# Replacements in a minibinder against a Xanthomonadales DUF952 protein

The starting design was a helical minibinder of 94 residues that sat against its target, a DUF952 domain-containing protein from Xanthomonadales, mainly through its first and fourth helices.

Target sequence: MITSSGPRPAHIFHFADATQWAEQRLCGEYAPPGWEREGFIHCATAEQIPGVAQRHLQGRTNLLRLTLAAADLGDCLRYDWSEASGDWYPHVYSPIPVSAVCAAEIFLPEQGSVA

Starting design: QDEERAERKAKEFLRLQYREAYGKSPSDEEIDKIVDDLLEKAKKGLSGDYREVAKRFEERMDKAEDEPARKFFKAIRAVYFIMLDYEEFRLRKQ

Modelled complex:
């Protein structure tokens, strides 16, 4: 049964450390340090990004937004319920193959928000 | 339009990384030159020379005189690959 959010979007997003991305992409896949503790990598749909940014990304200076092709993640992509957010979030249950990454864009918080 | 935005973010990112590595602000001219050079290299890298560019970054990091220089070279390398990925993605959509 499809969740109340409708069909899965073709693209999902992950916020990666830019230095870790540069180092790991040479090995063909990416996972944030410590991801093994949970067993999955946190991602978001486009609609979820503003909330993720507000709750978790404020003040971060070393971020990339990675755009992932959902089709290239196969069975490793699952939507799990988040009690804290009250919504279903995409999680990736393996390191992300670099071949699944369609874009990597520097994400810089606006300087004015630091006031 | 998208390229100009990516350049602007790359400059801001490198200014931040320079301050984190050296504890002081870089000159705007130095950052502009670095980003212009990286964009030129990224566009050429899709035509086949990105492995040679990546090798030169590794050599620079291995030869870095101190930790601030090594850290800043890592940031430059990250921007190069971001620009290379950006160019690759753009060409796939054509």
């Amino acid at each position: 049964m499809i969740t109340s959010s409708g069909p899965r979007p073709a693209h999902i997003f992950h916020f990666a450390d830019a230095t870790q991305w540069a180092e790991q992409r040479l090995c063909g896949e990416y996972a944030p340090p410590g991801w093994e503790r949970e067993g999955f990598i946190h991602c978001a749909t486009a609609e979820q990004i503003p909330g993720v940014a507000q709750r978790h990304l404020q003040g971060r200076t070393n971020l990339l937004r990675l755009t992932l092709a959902a089709a290239d993640l196969g069975d490793c992509l699952r939507y799990d319920w988040s009690e804290a957010s009250g919504d279903w979030y995409p999680h990736v249950y393996s390191p992300i193959p670099v071949s699944a990454v369609c874009a990597a864009e520097i994400f810089l918080p606006e300087q004015g928000s630091v006031a | 339009q998208d390229e100009e935005r990516a350049e602007r973010k790359a400059k801001e990112f490198l200014r931040l990384q320079y301050r984190e590595a050296y504890g002081k602000s870089p000159s705007d001219e130095e950052i502009d030159k670095i980003v212009d050079d990286l964009l030129e290299k990224a566009k050429k890298g899709l035509s086949g020379d990105y492995r040679e560019v990546a090798k030169r970054f590794e050599e620079r990091m291995d030869k870095a005189e101190d930790e601030p220089a090594r850290k800043f070279f890592k940031a430059i390398r990250a921007v190069y690959f971001i620009m290379l990925d950006y160019e690759e993605f753009r060409l796939r959509k054509q």

On binder helix 1, K9, E12 and F13 lay against target I106 and L108, with F13 also reaching target A18 and N62, while L16 and E20 met the target's loop residue T61. On helix 4, K74, R77 and D85 formed salt bridges with E23 and R25 of a target helix, and F81 rested against target R25 and L26. Binder I82 and F89 covered the target's strand residues L64, I106 and C102.

All structures and binding effects here were predicted by a model, and none was measured. Each candidate was made from the best design so far, called the baseline, and compared with it. Replacement positions refer to the binder.

## 1. E to M at position 20

E20, on helix 1, formed a hydrogen bond with target T61. Per the model, replacing it with M probably boosted affinity, and this candidate became the baseline. M20 lay against T61 instead. Threonine has a methyl group as well as a hydroxyl, so a flexible nonpolar neighbor may have suited it better than a charge that is costly to strip of water.

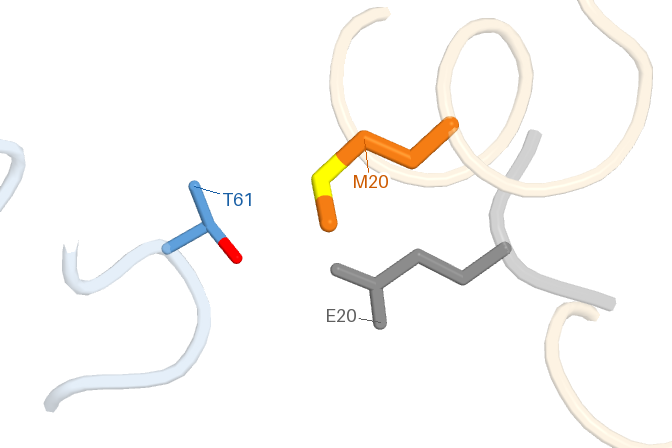
E to M at position 20 beside target T61, with the old side chain in gray, the new one in orange and target residues in blue. The close-ups each come from a single predicted structure, whose polar contacts are dashed; the text counts only contacts that most of the models share.

## 2. F to L at position 13

F13, on helix 1, rested against target N62 and I106. With L there, predicted binding deteriorated sharply, and the baseline was kept. The model could not place the binder reliably, so no new contacts could be read. Leucine is nonpolar too, but may have lacked the reach and flat face of the ring.

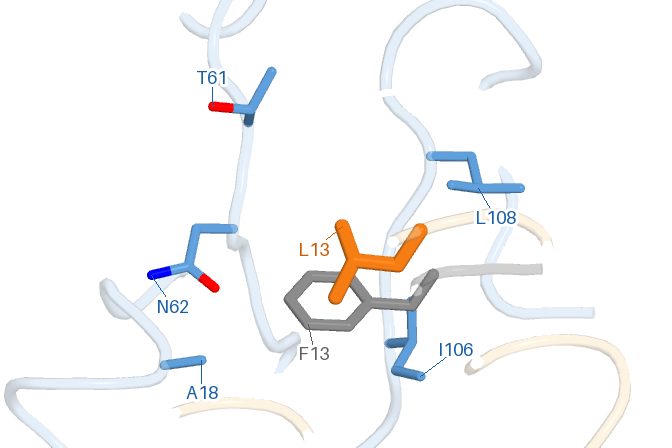
F to L at position 13, with target A18, N62 and I106 among the residues drawn.

## 3. Q to Y at position 17

Q17, on helix 1, was hydrogen-bonded to the backbone of target T61. Relative to the baseline, Y made the predicted interaction much weaker and was rejected. No dependable binding mode emerged. A bulky, rigid ring probably could not reproduce the bond that the slender glutamine made to this loop.

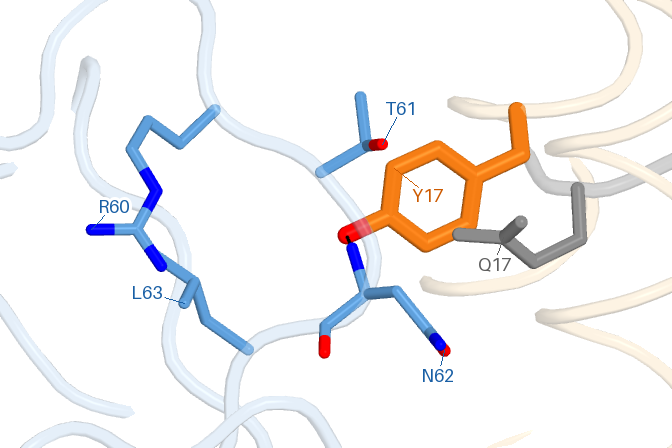
Q to Y at position 17, near target R60, T61, N62 and L63.

## 4. F to R at position 13

R replaced the F13 ring that spanned target N62 and I106. The expected effect on affinity was strongly detrimental, so F stayed. The binder's placement became uncertain. Arginine has length, but it probably brought a charge to a partly nonpolar site while losing the ring's fit.

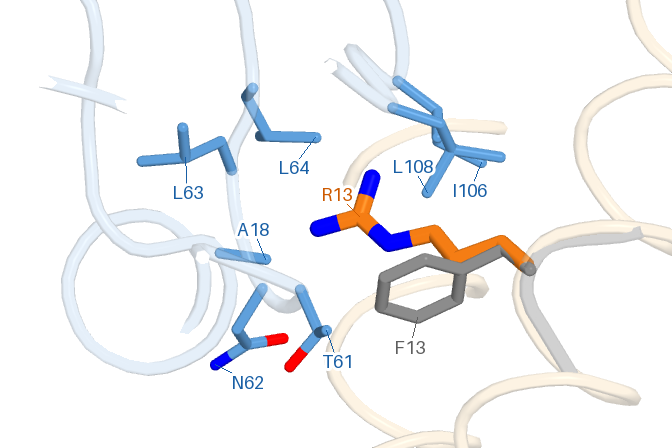
F to R at position 13, overlaid on the baseline's pose, with target N62, L64 and I106 among the residues drawn.

## 5. I to S at position 82

I82, on helix 4, sat against L64 and I106 on the target's strands. According to the model, S probably lowered affinity a great deal, and it was not kept. The complex had no trustworthy arrangement. Small, polar serine would likely have left this hydrophobic patch poorly covered.

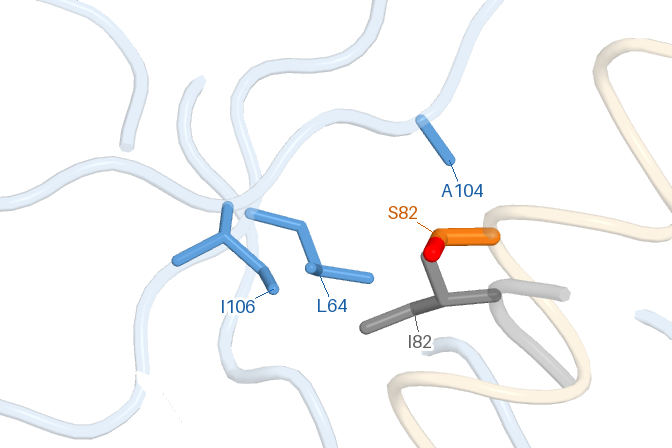
I to S at position 82, facing target L64, A104 and I106.

## 6. K to A at position 9

K9, on helix 1, leaned against target I106. With A in its place, predicted binding held steady, and the baseline was unchanged. A9 still touched I106, suggesting that this contact needed neither the length nor the charge of lysine.

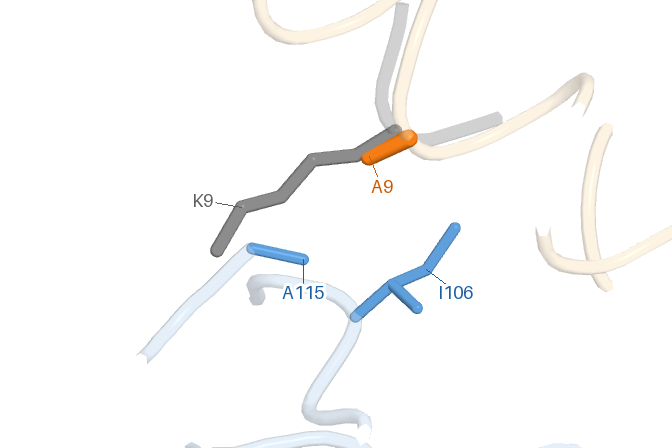
K to A at position 9, near target I106 and A115.

## 7. F to W at position 81

F81, on helix 4, lay across A22, R25 and L26 of the target helix. Relative to the baseline, W made the modelled interaction far weaker and was dropped. The model settled on no reliable pose. The larger indole ring may have been too bulky for the space between the helices.

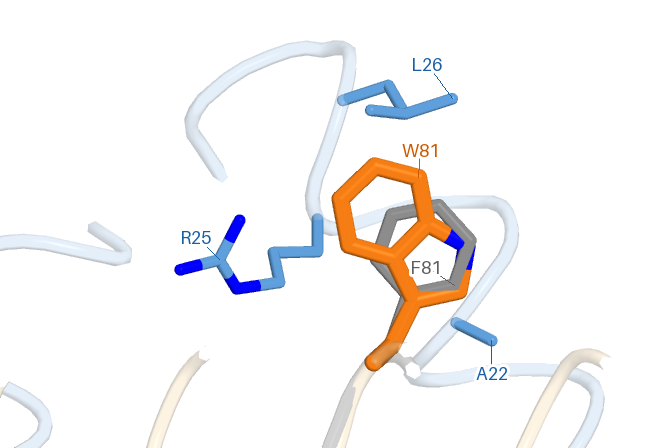
F to W at position 81, beside target A22, R25 and L26.

## 8. F to V at position 81

V replaced the same F81, the neighbor of target A22, R25 and L26. The predicted effect on affinity was beneficial, and this candidate became the baseline. V81 kept contact with A22 and R25 but no longer reached L26. Together with the W result, this suggested a tight space in which a compact side chain let the helices fit better.

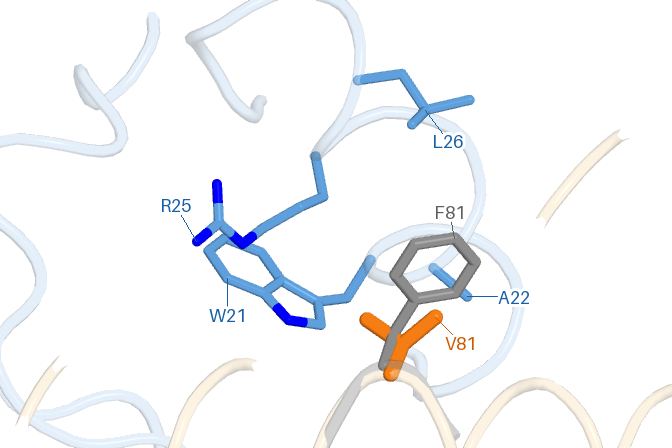
F to V at position 81, beside target W21, A22, R25 and L26.

## 9. L to S at position 16

L16, on helix 1, rested against target T61. Per the model, S probably cut affinity severely, so L was retained. S16 only grazed T61. As at position 20, this loop appeared to favor nonpolar cover, which serine was too short and polar to supply.

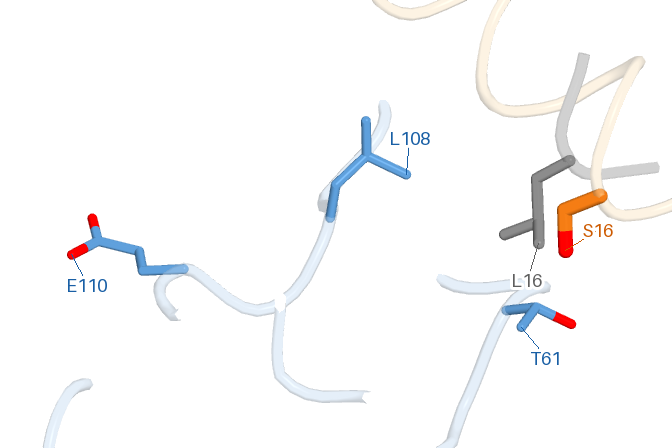
L to S at position 16, near target T61, L108 and E110.

## 10. K to A at position 9

K9, still touching target I106, was replaced with A in the baseline that now carried V81. Predicted binding improved, and the candidate became the new baseline. A9 contacted target A115 as well as I106, perhaps because its small size let the target's C-terminus come close. The same replacement had been neutral alongside F81, so the benefit may have depended on the rest of the design.

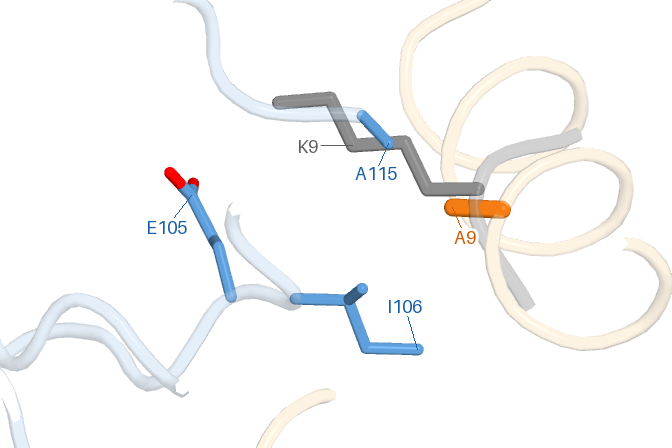
K to A at position 9, near target E105, I106 and A115.

## 11. Y to W at position 50

Y50, on helix 3, formed a hydrogen bond with target R25 and lay against both R25 and L26. Compared with the baseline, W made the predicted interaction much weaker and was rejected. W50 touched only L26, and a new contact between binder F89 and target A104 did not compensate. Tryptophan lacks tyrosine's hydroxyl, and losing the hold on R25 was the likely cost.

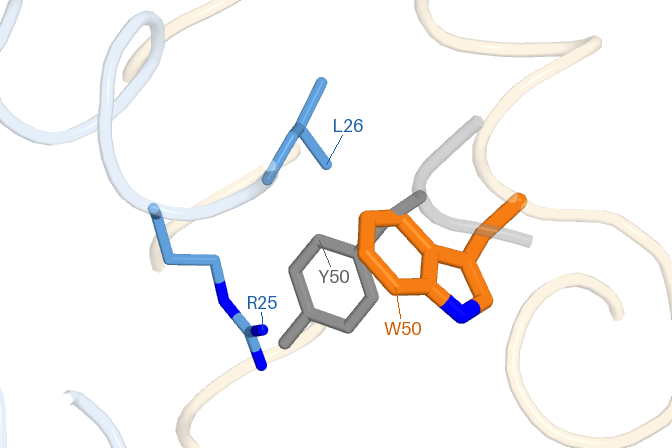
Y to W at position 50, beside target R25 and L26.

## 12. A to K at position 9, F to R at 13 and V to R at 81

A9 touched target I106 and A115, F13 touched target N62 and I106, and V81 touched target A22 and R25. The expected effect of the combined replacements on affinity was severely detrimental, and the baseline stood. The binder could not be positioned with confidence. R13 alone had already caused a large predicted loss and may have sufficed here. R81 would also have put a long positive side chain near target R25, but its share could not be separated.

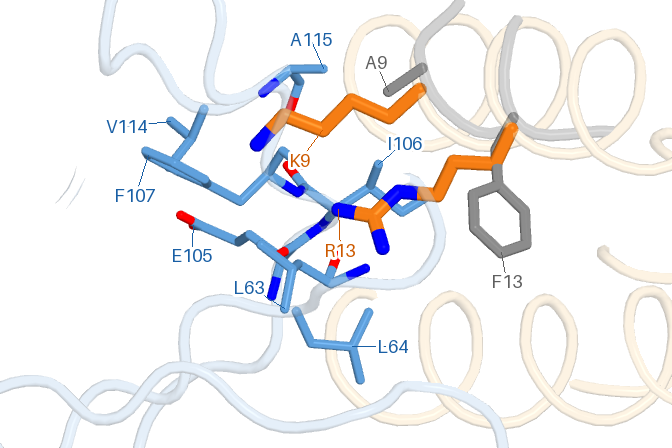
F to R at position 13 and A to K at position 9, overlaid on the baseline's pose, with target L64, I106 and A115 among the residues drawn.

## 13. A to S at position 75

A75, on helix 4, had no persistent contact with the target. Per the model, S probably did not alter affinity, and A was kept. S75 made no lasting contact either, consistent with a small change outside the binding surface.

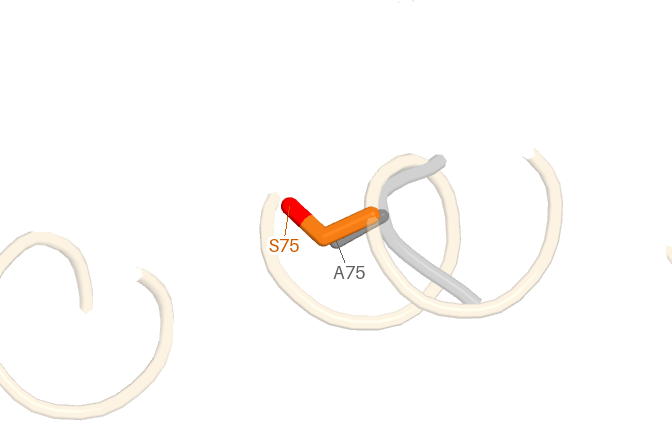
A to S at position 75, with no target residue near enough to be drawn.

## 14. Y to W at position 50, R to M at 77 and R to F at 92

Y50 held target R25 and L26. On helix 4, R77 formed a salt bridge with target E23, while R92 was hydrogen-bonded to the backbone of target V101 and sat near the like charge of target R25. Predicted binding deteriorated greatly, and none of the replacements was kept. No credible pose remained. W50 had been damaging alone, so the result could not show what losing either arginine cost, or whether removing the like charge helped.

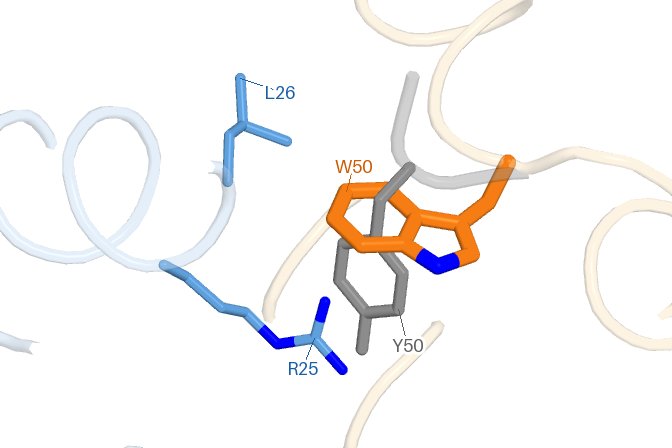
Y to W at position 50, shown with target R25 and L26.

## 15. F to L at position 13

F13, against target N62 and I106, was replaced with L in the baseline now carrying A9 and V81. The modelled interaction became far weaker, and F was retained. This time the contacts could be read: L13 kept I106 but lost N62. Binder Q17 gained contact with target N62, and binder A54 with target L26, without making up the loss. This supported the inference that the ring was needed to bridge the target's loop and strand.

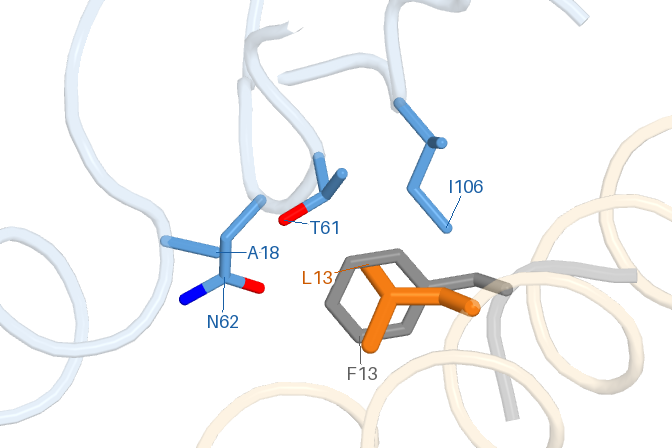
F to L at position 13, near target A18, T61, N62 and I106.

## 16. R to K at position 51, Y to W at 80 and I to V at 82

R51, on helix 3, only brushed target L26. Y80, on helix 4, had no regular target contact, and I82 covered target L64 and I106. The predicted effect on affinity was beneficial, and all three replacements entered the baseline.

K51 still brushed L26, W80 stayed clear of the target, and V82 kept L64 but lost I106. Binder R77 gained contact with target A22, and binder D85 with target A104. Helix 4 may have settled closer, but no single replacement could be credited. Unlike serine, valine preserved a branched, nonpolar side chain at position 82.

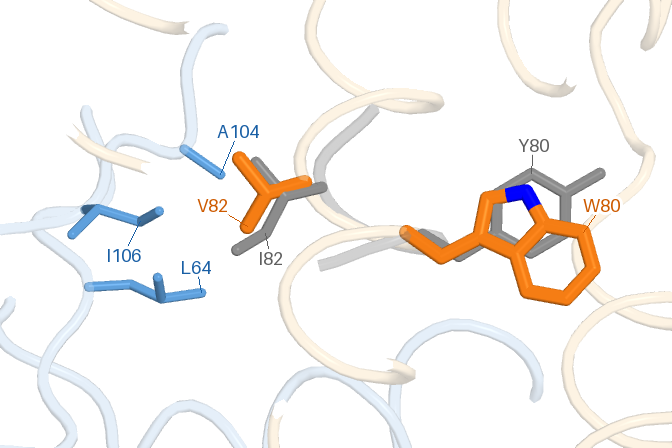
I to V at position 82 and Y to W at position 80, with target L64, A104 and I106.

## 17. R to E at position 56, K to L at 74 and V to L at 81

R56, on helix 3, had no lasting target contact. On helix 4, K74 by then only skimmed target T19, and V81 sat against target A22. Per the model, these replacements probably lowered affinity greatly, and they were discarded. The binder's position became unreliable. L81 might have crowded the target helix, although the larger F had been accommodated there. The charge reversal at 56 or the lost charge at 74 could also have contributed.

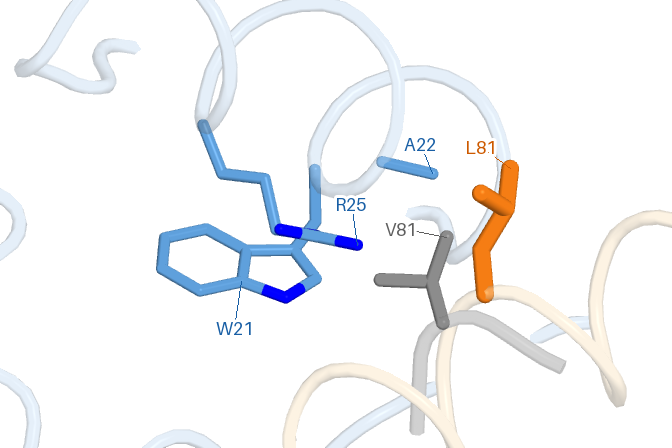
V to L at position 81, beside target W21, A22 and R25.

## 18. A to G at position 54, K to L at 74 and A to S at 75

A54, on helix 3, lightly touched target L26, K74 lightly touched target T19, and A75 had no stable target contact. Predicted binding deteriorated, and the baseline was kept. None of the new residues stayed in contact with the target. S75 had been neutral in an earlier baseline, which pointed tentatively to the other replacements. Glycine can destabilize a helix, and L74 removed a positive charge near target E23, but the faint contacts lost did not settle the cause.

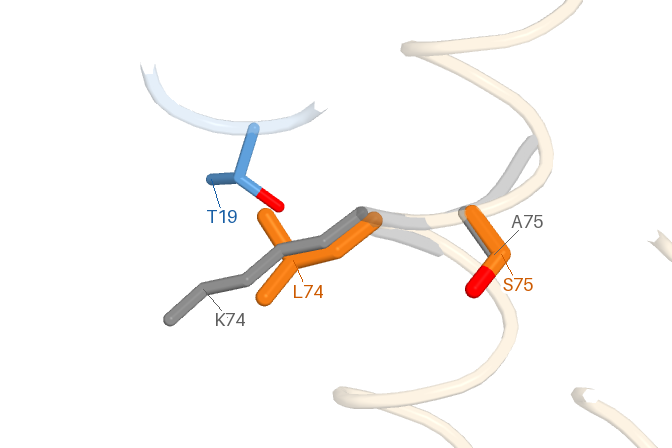
K to L at position 74 and A to S at position 75, with target T19.

## The best design and what the target favored

Candidate 16 was the best design overall. It carried A9, M20, K51, W80, V81 and V82, had a confidently modelled interface, and was predicted to bind far better than the starting design.

Final design: QDEERAERAAKEFLRLQYRMAYGKSPSDEEIDKIVDDLLEKAKKGLSGDYKEVAKRFEERMDKAEDEPARKFFKAIRAVWVVMLDYEEFRLRKQ

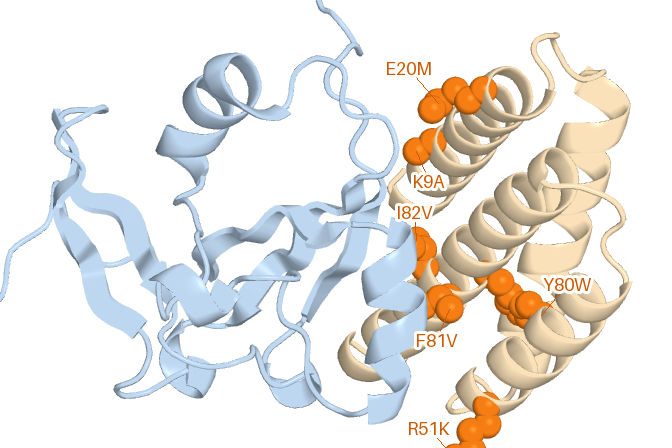
The final complex, with the target in pale blue, the binder in pale orange and side chains that differ from the start as orange spheres.

On helix 1, the predictions favored the ring of F13 between target N62 and I106, nonpolar L16 and M20 against target T61, and Q17 bonded to that residue's backbone. Position 9 needed only a small side chain against target I106.

At the target helix, they favored Y50, with its hydrogen bond to target R25, and compact, nonpolar V81 against target A22. Position 82 suited a branched hydrophobic residue, I or V, over target L64. The final model also paired binder R77 with target E23 and binder D85 and E88 with target R25, and laid binder F89 along target V101 to A103, though none of these was tested alone.

The predictions argued against L or R at position 13, serine at the nonpolar contacts 16 and 82, and bulkier rings at the close-fitting sites: Y at 17 and W at 50 or 81.